# Mutating a minibinder against a HicB-like antitoxin domain

The target was the HicB-like antitoxin of toxin-antitoxin system domain-containing protein, from Alphaproteobacteria.

Target sequence: MTRFAFPADLDIDEEARVVARIPDVPGCVTDGATRSEALHEASDALEEALAVLIERRGAIPQPSPTKGRPLVSLGAVMAAKVALYEALRETGLSNVALAGRLGVAETEVRRMIDPRHRTKIGRIEEALALLGRRLVVSIEAA

Starting binder: MPRLVQLYIAPEENGLYPAVLKMEDGSVKYGVARKSSELELALEIDGRKYRFRYNPKFERYKVIEES

Structure prediction before any mutation:
């Protein structure tokens, strides 16, 4: 099962700001005035860090065991984009081939994967289905 | 004119450090920083110059100059 929720380490710096780090994702660190603020900013930092990894065609880190730490999650659309990116890497299907199956231009597939392009989640679900994947949405207590 | 309020610096690759700058007006700027000294990076976006310094204790960069 793939989950896009990463444990965070919290610390307090010399200026009394809360520092949030995501050890599984290199360079993913931010801060806030409170624990809640720092974790909120860490979600944004996580999305940007994974965007860079996708641009570099790199592997997406798997979350370590939580071990009582707070979890930082991706937004739903970004999680779906990461899932599509991973599915393409796992199947080896090219963007051109997927575009052909969807009946769209290759640039539309590039935009579905591009974390910085707005994409409706339903488009990503269609692409995942062609790759034999299904998005399952669940809600957990925070 | 908006000031930088949040910064993400990606790990170095081939001498380059991807940078994401969240501005106080909510806009986001993307750039590529380069090492300017042992613990510092430099970046220019839209005619503005930024310097970032690495704090090894917290393993993060912070802006030390914007002009």
């Amino acid at each position: 099962m793939t989950r896009f929720a990463f444990p965070a380490d919290l610390d307090i710096d010399e200026e009394a700001r809360v520092v949030a780090r995501i050890p599984d994702v290199p360079g993913c660190v931010t801060d806030g005035a409170t624990r809640s603020e720092a974790l909120h900013e860490a979600s944004d930092a996580l999305e940007e860090a994974l965007a860079v990894l996708i641009e570099r065609r790199g592997a997406i880190p798997q979350p370590s065991p939580t071990k009582g730490r707070p979890l930082v999650s991706l937004g739903a659309v970004m999680a779906a984009k990461v899932a599509l990116y991973e599915a393409l890497r796992e199947t080896g299907l090219s963007n051109v081939a997927l575009a052909g199956r969807l009946g769209v231009a290759e640039t539309e597939v590039r935009r579905m994967i591009d974390p910085r392009h707005r994409t409706k989640i339903g488009r990503i679900e269609e692409a995942l289905a062609l790759l034999g994947r299904r998005l399952v949405v669940s809600i957990e207590a925070a | 004119m908006p000031r930088l309020v949040q910064l993400y610096i990606a790990p170095e690759e081939n001498g380059l450090y991807p940078a994401v700058l969240k501005m106080e007006d909510g806009s986001v700027k993307y750039g590529v920083a380069r090492k300017s000294s042992e613990l510092e990076l430099a970046l220019e976006i839209d005619g503005r110059k930024y310097r970032f310094r690495y704090n090894p204790k917290f393993e993060r960069y912070k802006v030390i100059e914007e002009s």

Nothing here was measured in a lab: the structures and the effects of mutations were all computed predictions.

## p.Val5Tyr/p.Pro18Tyr/p.Lys29Leu

Our first candidate, p.Val5Tyr/p.Pro18Tyr/p.Lys29Leu, came out ahead in the prediction. On the binder's first strand, Val5 had made no lasting contact, whereas Tyr5 lay against target Glu41 and hydrogen-bonded to it. On the second strand, Tyr18 took over proline's contacts with target Val52 and Arg56. Position 29 stayed clear of the target. Tyrosine's longer reach may have helped, but we could not divide the credit. All three mutations were carried forward as the parent sequence.

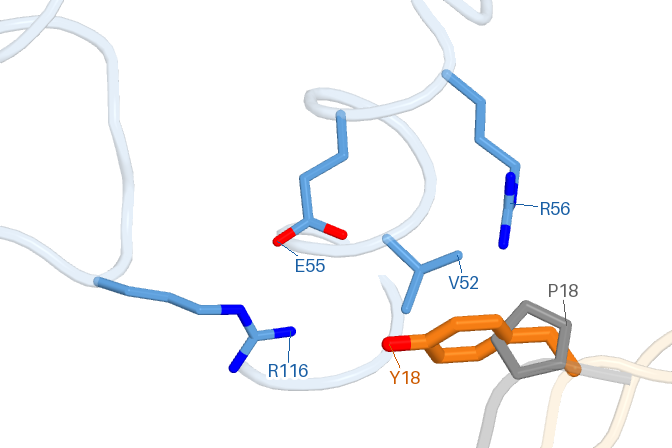
Here is p.Pro18Tyr beside target Val52, Glu55, Arg56 and Arg116, with the old side chain gray, the new one orange and target residues blue. These views use one predicted model apiece and draw its polar contacts as dashes; the text follows the consensus of the predictions, so the two can differ.

## p.Pro11Leu/p.Val28Tyr

Next came p.Pro11Leu/p.Val28Tyr, which ranked lower. The parent's Pro11, on the first strand, had no stable partner, while leucine reached the target's helix at Leu53 and Arg56. On the third strand, Tyr28 leaned on target Glu48, which valine had only grazed. But the binder moved, losing the salt bridge from its Arg3 to target Asp31 and the hydrogen bond from its Tyr5 to target Glu41. Those losses may have outweighed the new packing, and we kept the parent.

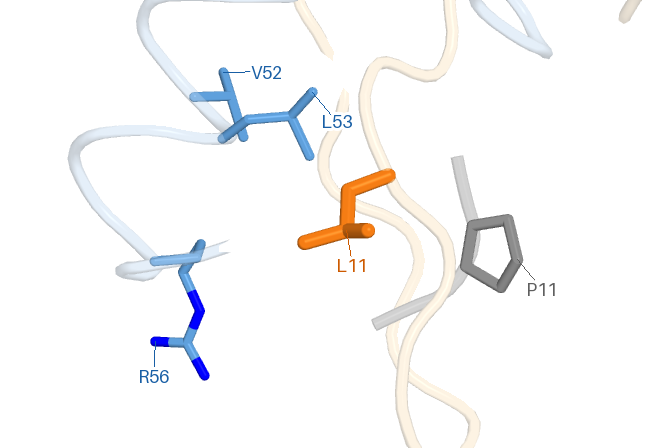
This is p.Pro11Leu near target Val52, Leu53 and Arg56, with the old binder overlaid on the new pose.

## p.Lys22Arg/p.Val28Tyr

With p.Lys22Arg/p.Val28Tyr, predicted binding was much weaker. Lys22, on the binder's second strand, had formed salt bridges with target Glu41 and Asp44. Arginine kept both, giving up only some packing against Glu41, and Tyr28 again met target Glu48. Such small changes did not explain so large a drop.

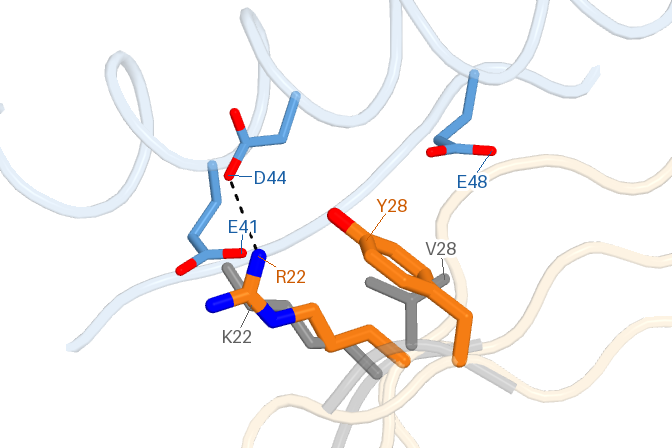
We see p.Lys22Arg and p.Val28Tyr with target Glu41, Asp44 and Glu48.

## p.Pro11Leu/p.Val28Tyr/p.Leu43Ala

The candidate p.Pro11Leu/p.Val28Tyr/p.Leu43Ala ranked far below the parent sequence. Leu11 lay against target Val52, Leu53 and Arg56, Tyr28 met target Glu48, and the binder again shifted and lost its Arg3 and Tyr5 bonds. Position 43, on the fourth strand, had no lasting target contact with either residue. Since the drop was steeper than without p.Leu43Ala, that leucine may have supported the binder's own fold.

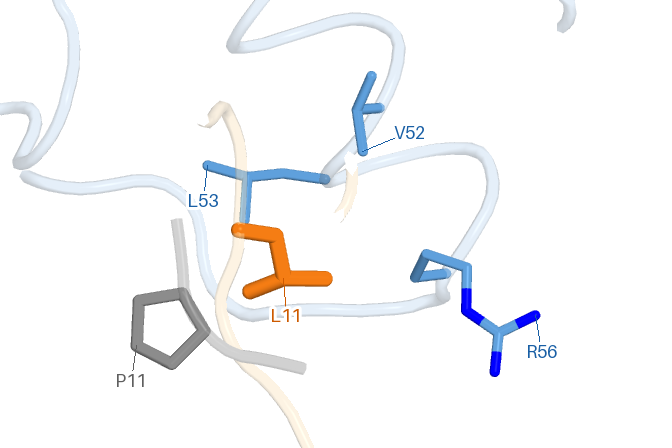
Target Val52, Leu53 and Arg56 accompany p.Pro11Leu, with the old binder superimposed on the new pose.

## p.Ile9Ala/p.Lys22Arg/p.Val28Tyr

By the model, p.Ile9Ala/p.Lys22Arg/p.Val28Tyr was much less likely to bind. The backbone of binder Ile9 had hydrogen-bonded to that of target Gly27; in the altered pose, Ala9 merely brushed target Arg56. Arg22 bridged to target Asp44 but no longer Glu41, and Tyr28 rested on target Glu48. The latter two mutations had already fared badly together, so we could not blame the alanine.

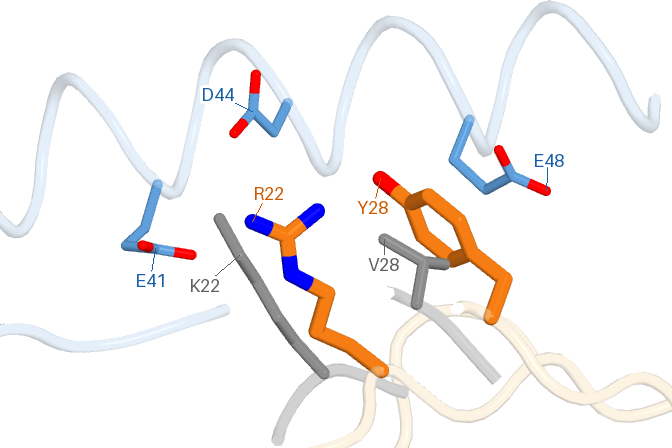
Shown are p.Lys22Arg and p.Val28Tyr alongside target Glu41, Asp44 and Glu48.

## p.Pro11Leu/p.Lys22Arg

The pair p.Pro11Leu/p.Lys22Arg was computed to be strongly unfavorable. Leu11 reached target Leu53 and Arg56, Arg22 kept both of lysine's salt bridges, and the binder shifted at the expense of its Arg3 and Tyr5 bonds. Every candidate with Arg22 had fallen sharply. Perhaps its broad, flat tip suited this acidic patch less than lysine's compact one, though it was never tested alone.

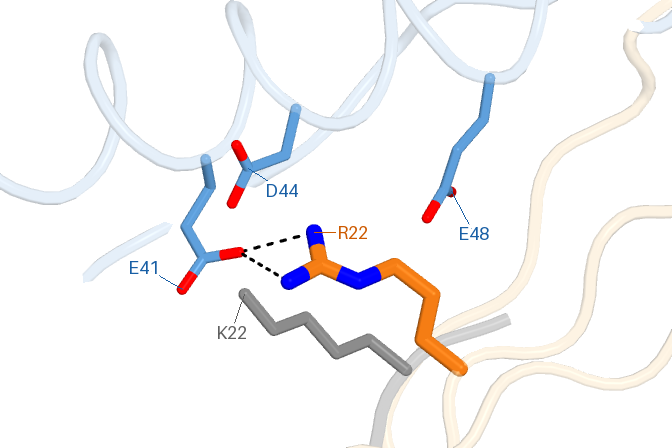
This view places p.Lys22Arg among target Glu41, Asp44 and Glu48.

## p.Gln6Gly/p.Leu7Ala/p.Lys62Arg

For p.Gln6Gly/p.Leu7Ala/p.Lys62Arg, the prediction fell far behind the parent. Binder Gln6 had hydrogen-bonded to target Gly27 and Thr30, while Leu7 paired backbones with target Val29 and touched Ala45. Neither smaller replacement held any contact, and flexible glycine may have loosened the strand. On the sixth strand, Arg62 kept lysine's salt bridge to target Glu15 and added Asp13, but sat near the like-charged target Arg17.

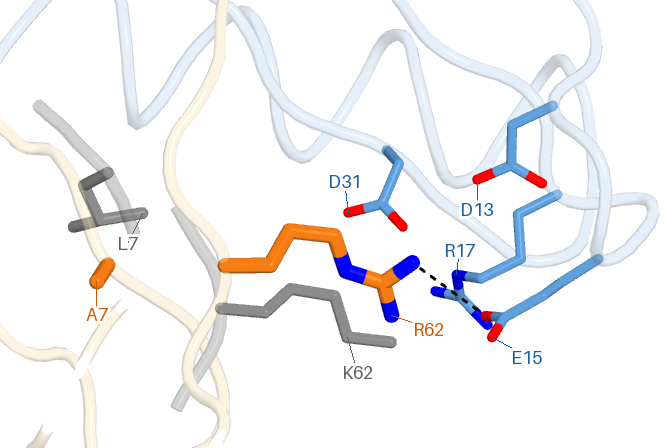
Here are p.Leu7Ala and p.Lys62Arg with target Asp13, Glu15, Arg17 and Asp31, the old binder laid over the new pose.

## p.Arg3Asn/p.Gln6Met

The candidate p.Arg3Asn/p.Gln6Met ranked much lower. In the binder's opening loop, neutral Asn3 lost arginine's salt bridge to target Asp31. Met6, lacking glutamine's hydrogen-bonding amide, only skimmed target Val29 and Thr30. The backbone bond between binder Leu7 and target Val29 also went, suggesting that the strand pairing had frayed.

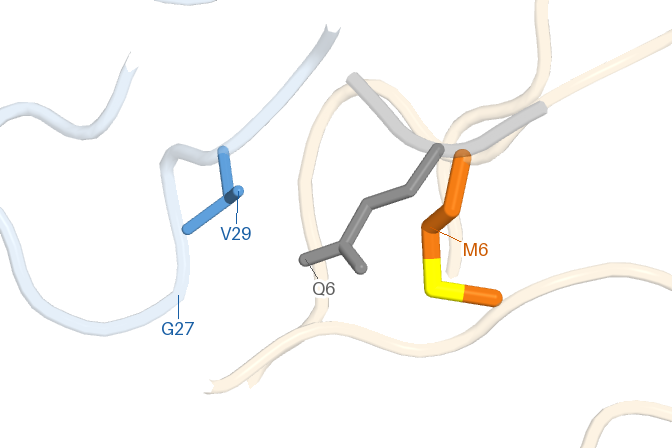
We see p.Gln6Met next to target Gly27 and Val29.

## p.Pro11Leu/p.Val28Tyr/p.Ala42Ser

Predicted binding was far weaker for p.Pro11Leu/p.Val28Tyr/p.Ala42Ser. Leu11 again met target Leu53 and Arg56, Tyr28 met target Glu48, and the binder's Arg3 and Tyr5 bonds disappeared. Position 42, on the fourth strand, stayed off the interface, so contacts did not explain why adding serine deepened the loss. Its polar hydroxyl may have disturbed the binder's fold.

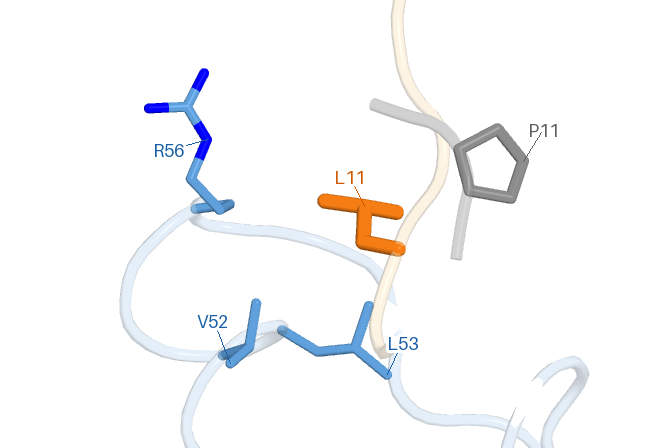
The old binder is overlaid on the new pose to show p.Pro11Leu by target Val52, Leu53 and Arg56.

## p.Leu7Phe/p.Tyr18Lys/p.Phe58Tyr

We then had p.Leu7Phe/p.Tyr18Lys/p.Phe58Tyr, which came out far behind in the prediction. Phe7 lost leucine's contacts with target Val29 and Ala45. Lys18 still touched target Val52 but traded Arg56 for a salt bridge with Glu55. In a binder loop, Phe58 had covered target Asp11, Ile12, Asp13 and Val19; tyrosine gave up Ile12 and hydrogen-bonded to Glu14. The new polar bonds apparently did not make up for the lost pairing and packing.

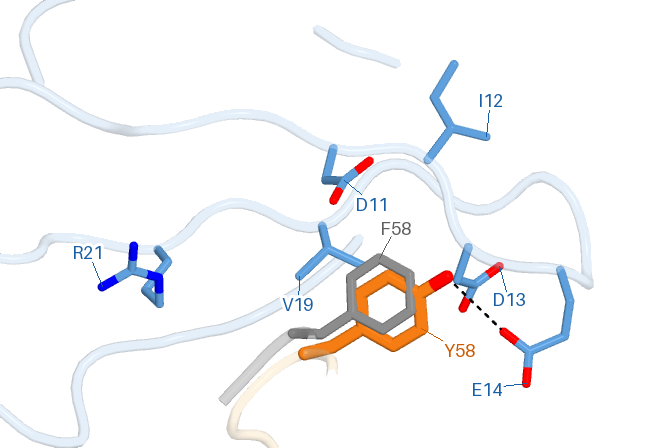
This is p.Phe58Tyr with target Asp11, Ile12, Asp13, Glu14, Val19 and Arg21.

## p.Gln6Phe/p.Glu12Asp/p.Phe58Asn

The combination p.Gln6Phe/p.Glu12Asp/p.Phe58Asn was computed to be very unfavorable. Phe6 exchanged glutamine's hydrogen bonds for packing against target Gly27, Cys28, Ala49 and Val52. Binder Tyr5 replaced Leu7 as the backbone partner of target Val29, suggesting that the strand had slipped. The shorter Asp12 lost glutamate's salt bridge to target Arg56, and Asn58 retained only target Val19 from the patch that the ring had covered. Any of these could have contributed.

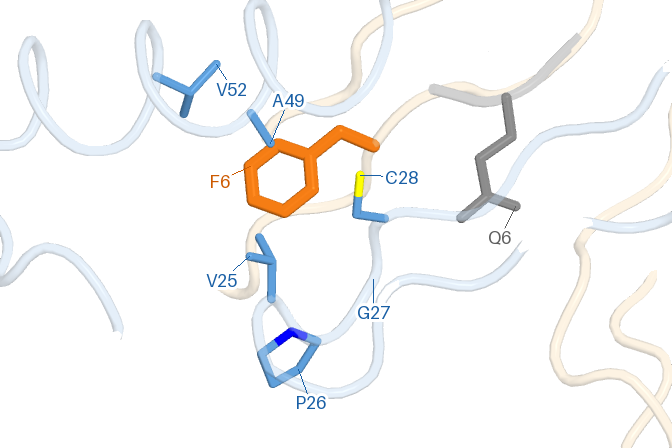
Here p.Gln6Phe appears with target Val25, Pro26, Gly27, Cys28, Ala49 and Val52, the old binder superimposed on the new pose.

## p.Tyr5Ile/p.Lys62His

By the model, p.Tyr5Ile/p.Lys62His was far less likely to bind. No reliable placement emerged, so we could only reason from the parent. Isoleucine lacked a hydroxyl to replace Tyr5's bond to target Glu41, and histidine, shorter and mostly neutral, was a doubtful substitute for Lys62 opposite target Glu15.

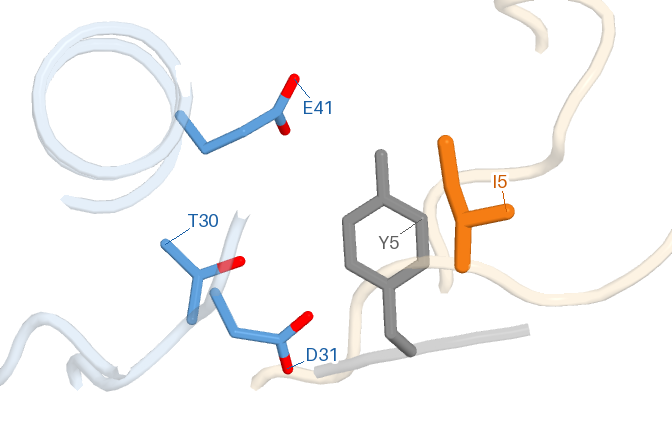
Target Thr30, Asp31 and Glu41 are drawn with p.Tyr5Ile, the variant laid onto the parent's pose.

## p.Arg3Lys/p.Ile9Thr/p.Arg60Pro

The candidate p.Arg3Lys/p.Ile9Thr/p.Arg60Pro ranked far lower, and its position on the target was uncertain. Lys3 preserved the charge that had faced target Asp31, and Thr9 could in principle still pair with target Gly27. Arg60, on the sixth strand, had bridged to target Asp13 and Asp31 while lying across Val19 and Val29. Proline removed that charge and tends to disrupt strands, making it our likeliest suspect, though an unproven one.

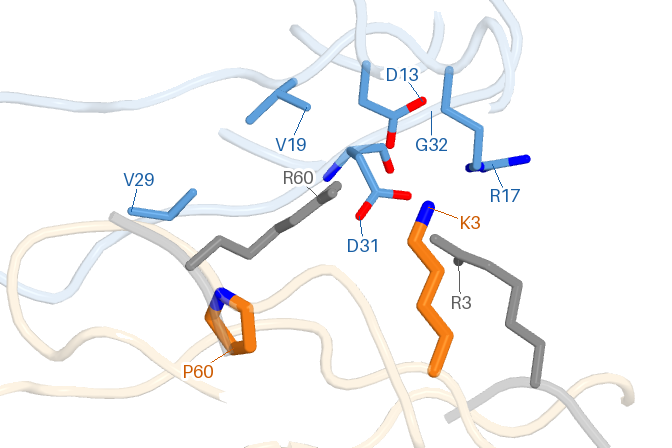
We see p.Arg3Lys and p.Arg60Pro, placed on the parent's pose, with target Asp13, Arg17, Val19, Val29, Asp31 and Gly32.

## p.Ile9Ala/p.Pro11Leu

With p.Ile9Ala/p.Pro11Leu, predicted binding was stronger. The binder shifted, and where Pro11 had lacked a partner, Leu11 settled against target Ala49, Val52 and Leu53, a nonpolar patch well suited to leucine. Ala9 only grazed target Gly27, Cys28 and Ala49, and binder Ala10 took over the backbone bond to Gly27. Binder Gln6 and Tyr8 packed against target Thr30.

The Arg3 bridge to target Asp31 and the Tyr5 bond to target Glu41 vanished here too, so neither was indispensable. Both mutations had previously appeared only in losing candidates. Together, perhaps, the small alanine left room for leucine to reach Ala49. This became the new parent sequence.

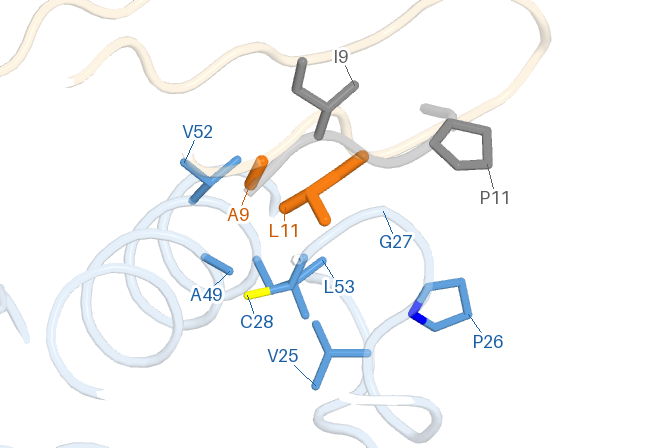
Shown are p.Pro11Leu and p.Ile9Ala with target Val25, Pro26, Gly27, Cys28, Ala49, Val52 and Leu53, the old binder overlaid on the new pose.

## p.Tyr5Arg/p.Tyr30Arg

Against that parent, p.Tyr5Arg/p.Tyr30Arg ranked about level. Tyr5 had been hydrogen-bonding to target Arg17, whereas Arg5 formed a salt bridge with target Glu41. On the third strand, Tyr30 had packed and hydrogen-bonded with target Glu48 and Arg116. Arg30 left Glu48 for a bridge to Glu55, but put its positive charge beside Arg116. Gains and losses may have canceled, and the parent stayed.

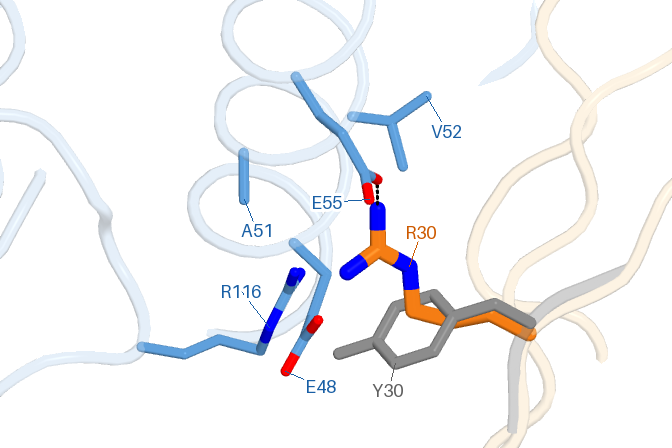
This is p.Tyr30Arg among target Glu48, Ala51, Val52, Glu55 and Arg116.

## p.Leu7Tyr/p.Tyr8Asn

The candidate p.Leu7Tyr/p.Tyr8Asn came out far behind in the prediction. Leu7 had only brushed target Val29, and Tyr7 just skimmed Gly27 and Cys28. Tyr8, however, had packed against target Thr30, Asp44 and Ala45 and hydrogen-bonded to Glu41; Asn8 touched only Val52. The binder moved, and its Gln6 and Ala10 lost their bonds to the target's backbone. Removing the ring at position 8 plausibly cost the strand an anchor, although Tyr7 may have contributed.

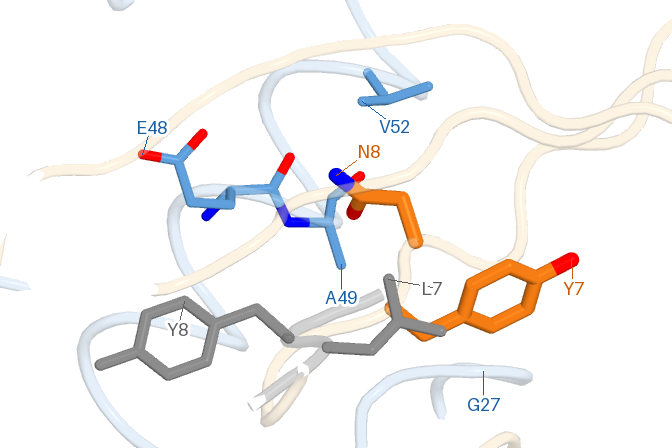
Here are p.Tyr8Asn and p.Leu7Tyr with target Gly27, Glu48, Ala49 and Val52, the old binder laid over the new pose.

## The best design and what the predictions favored

The best design carried p.Val5Tyr/p.Ile9Ala/p.Pro11Leu/p.Pro18Tyr/p.Lys29Leu. It ranked far above the start, with a confidently predicted interface.

Final binder: MPRLYQLYAALEENGLYYAVLKMEDGSVLYGVARKSSELELALEIDGRKYRFRYNPKFERYKVIEES

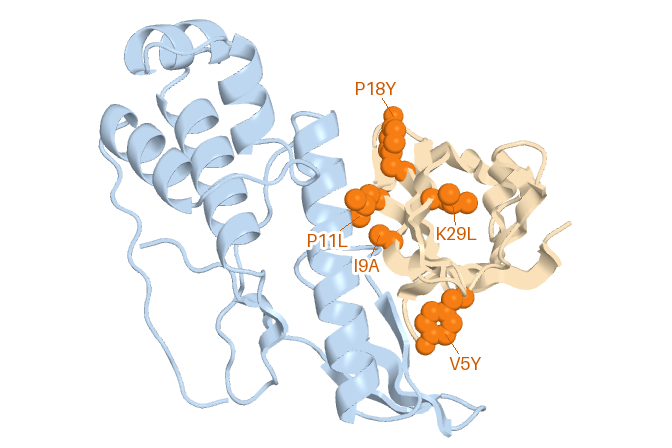
The whole final complex shows the target in pale blue, the binder in pale orange and the side chains changed from the start as orange spheres.

So what did this target want? Above all, the predictions favored a binder strand running along target Gly27 to Asp31. That strand used polar Gln6 to bond to the backbone of target Asp31, aromatic Tyr8 to span Thr30 and the helix, and the backbone of Ala10 to pair with Gly27. Nonpolar Leu11 covered target Ala49, Val52 and Leu53, but came out ahead only alongside small Ala9.

Around this strand, binder Glu13 and Tyr18 met target Arg56, binder Val20, Val28 and Tyr30 met target Glu48, and Tyr30 also reached target Arg116. The Phe58 ring covered the patch around target Ile12 and Val19, while positively charged Arg60 bridged to target Asp31. Positions 5 and 30 tolerated a joint change to arginine.

The predictions argued against replacing binder Gln6, Tyr8 or Phe58, introducing Arg22, Tyr28 or Pro60, and disturbing Ala42 or Leu43, although all of these were tested only in combination. Extra salt bridges or packing did not by themselves earn a higher rank; the model seemed to favor side chains that let the whole first strand sit well on the target.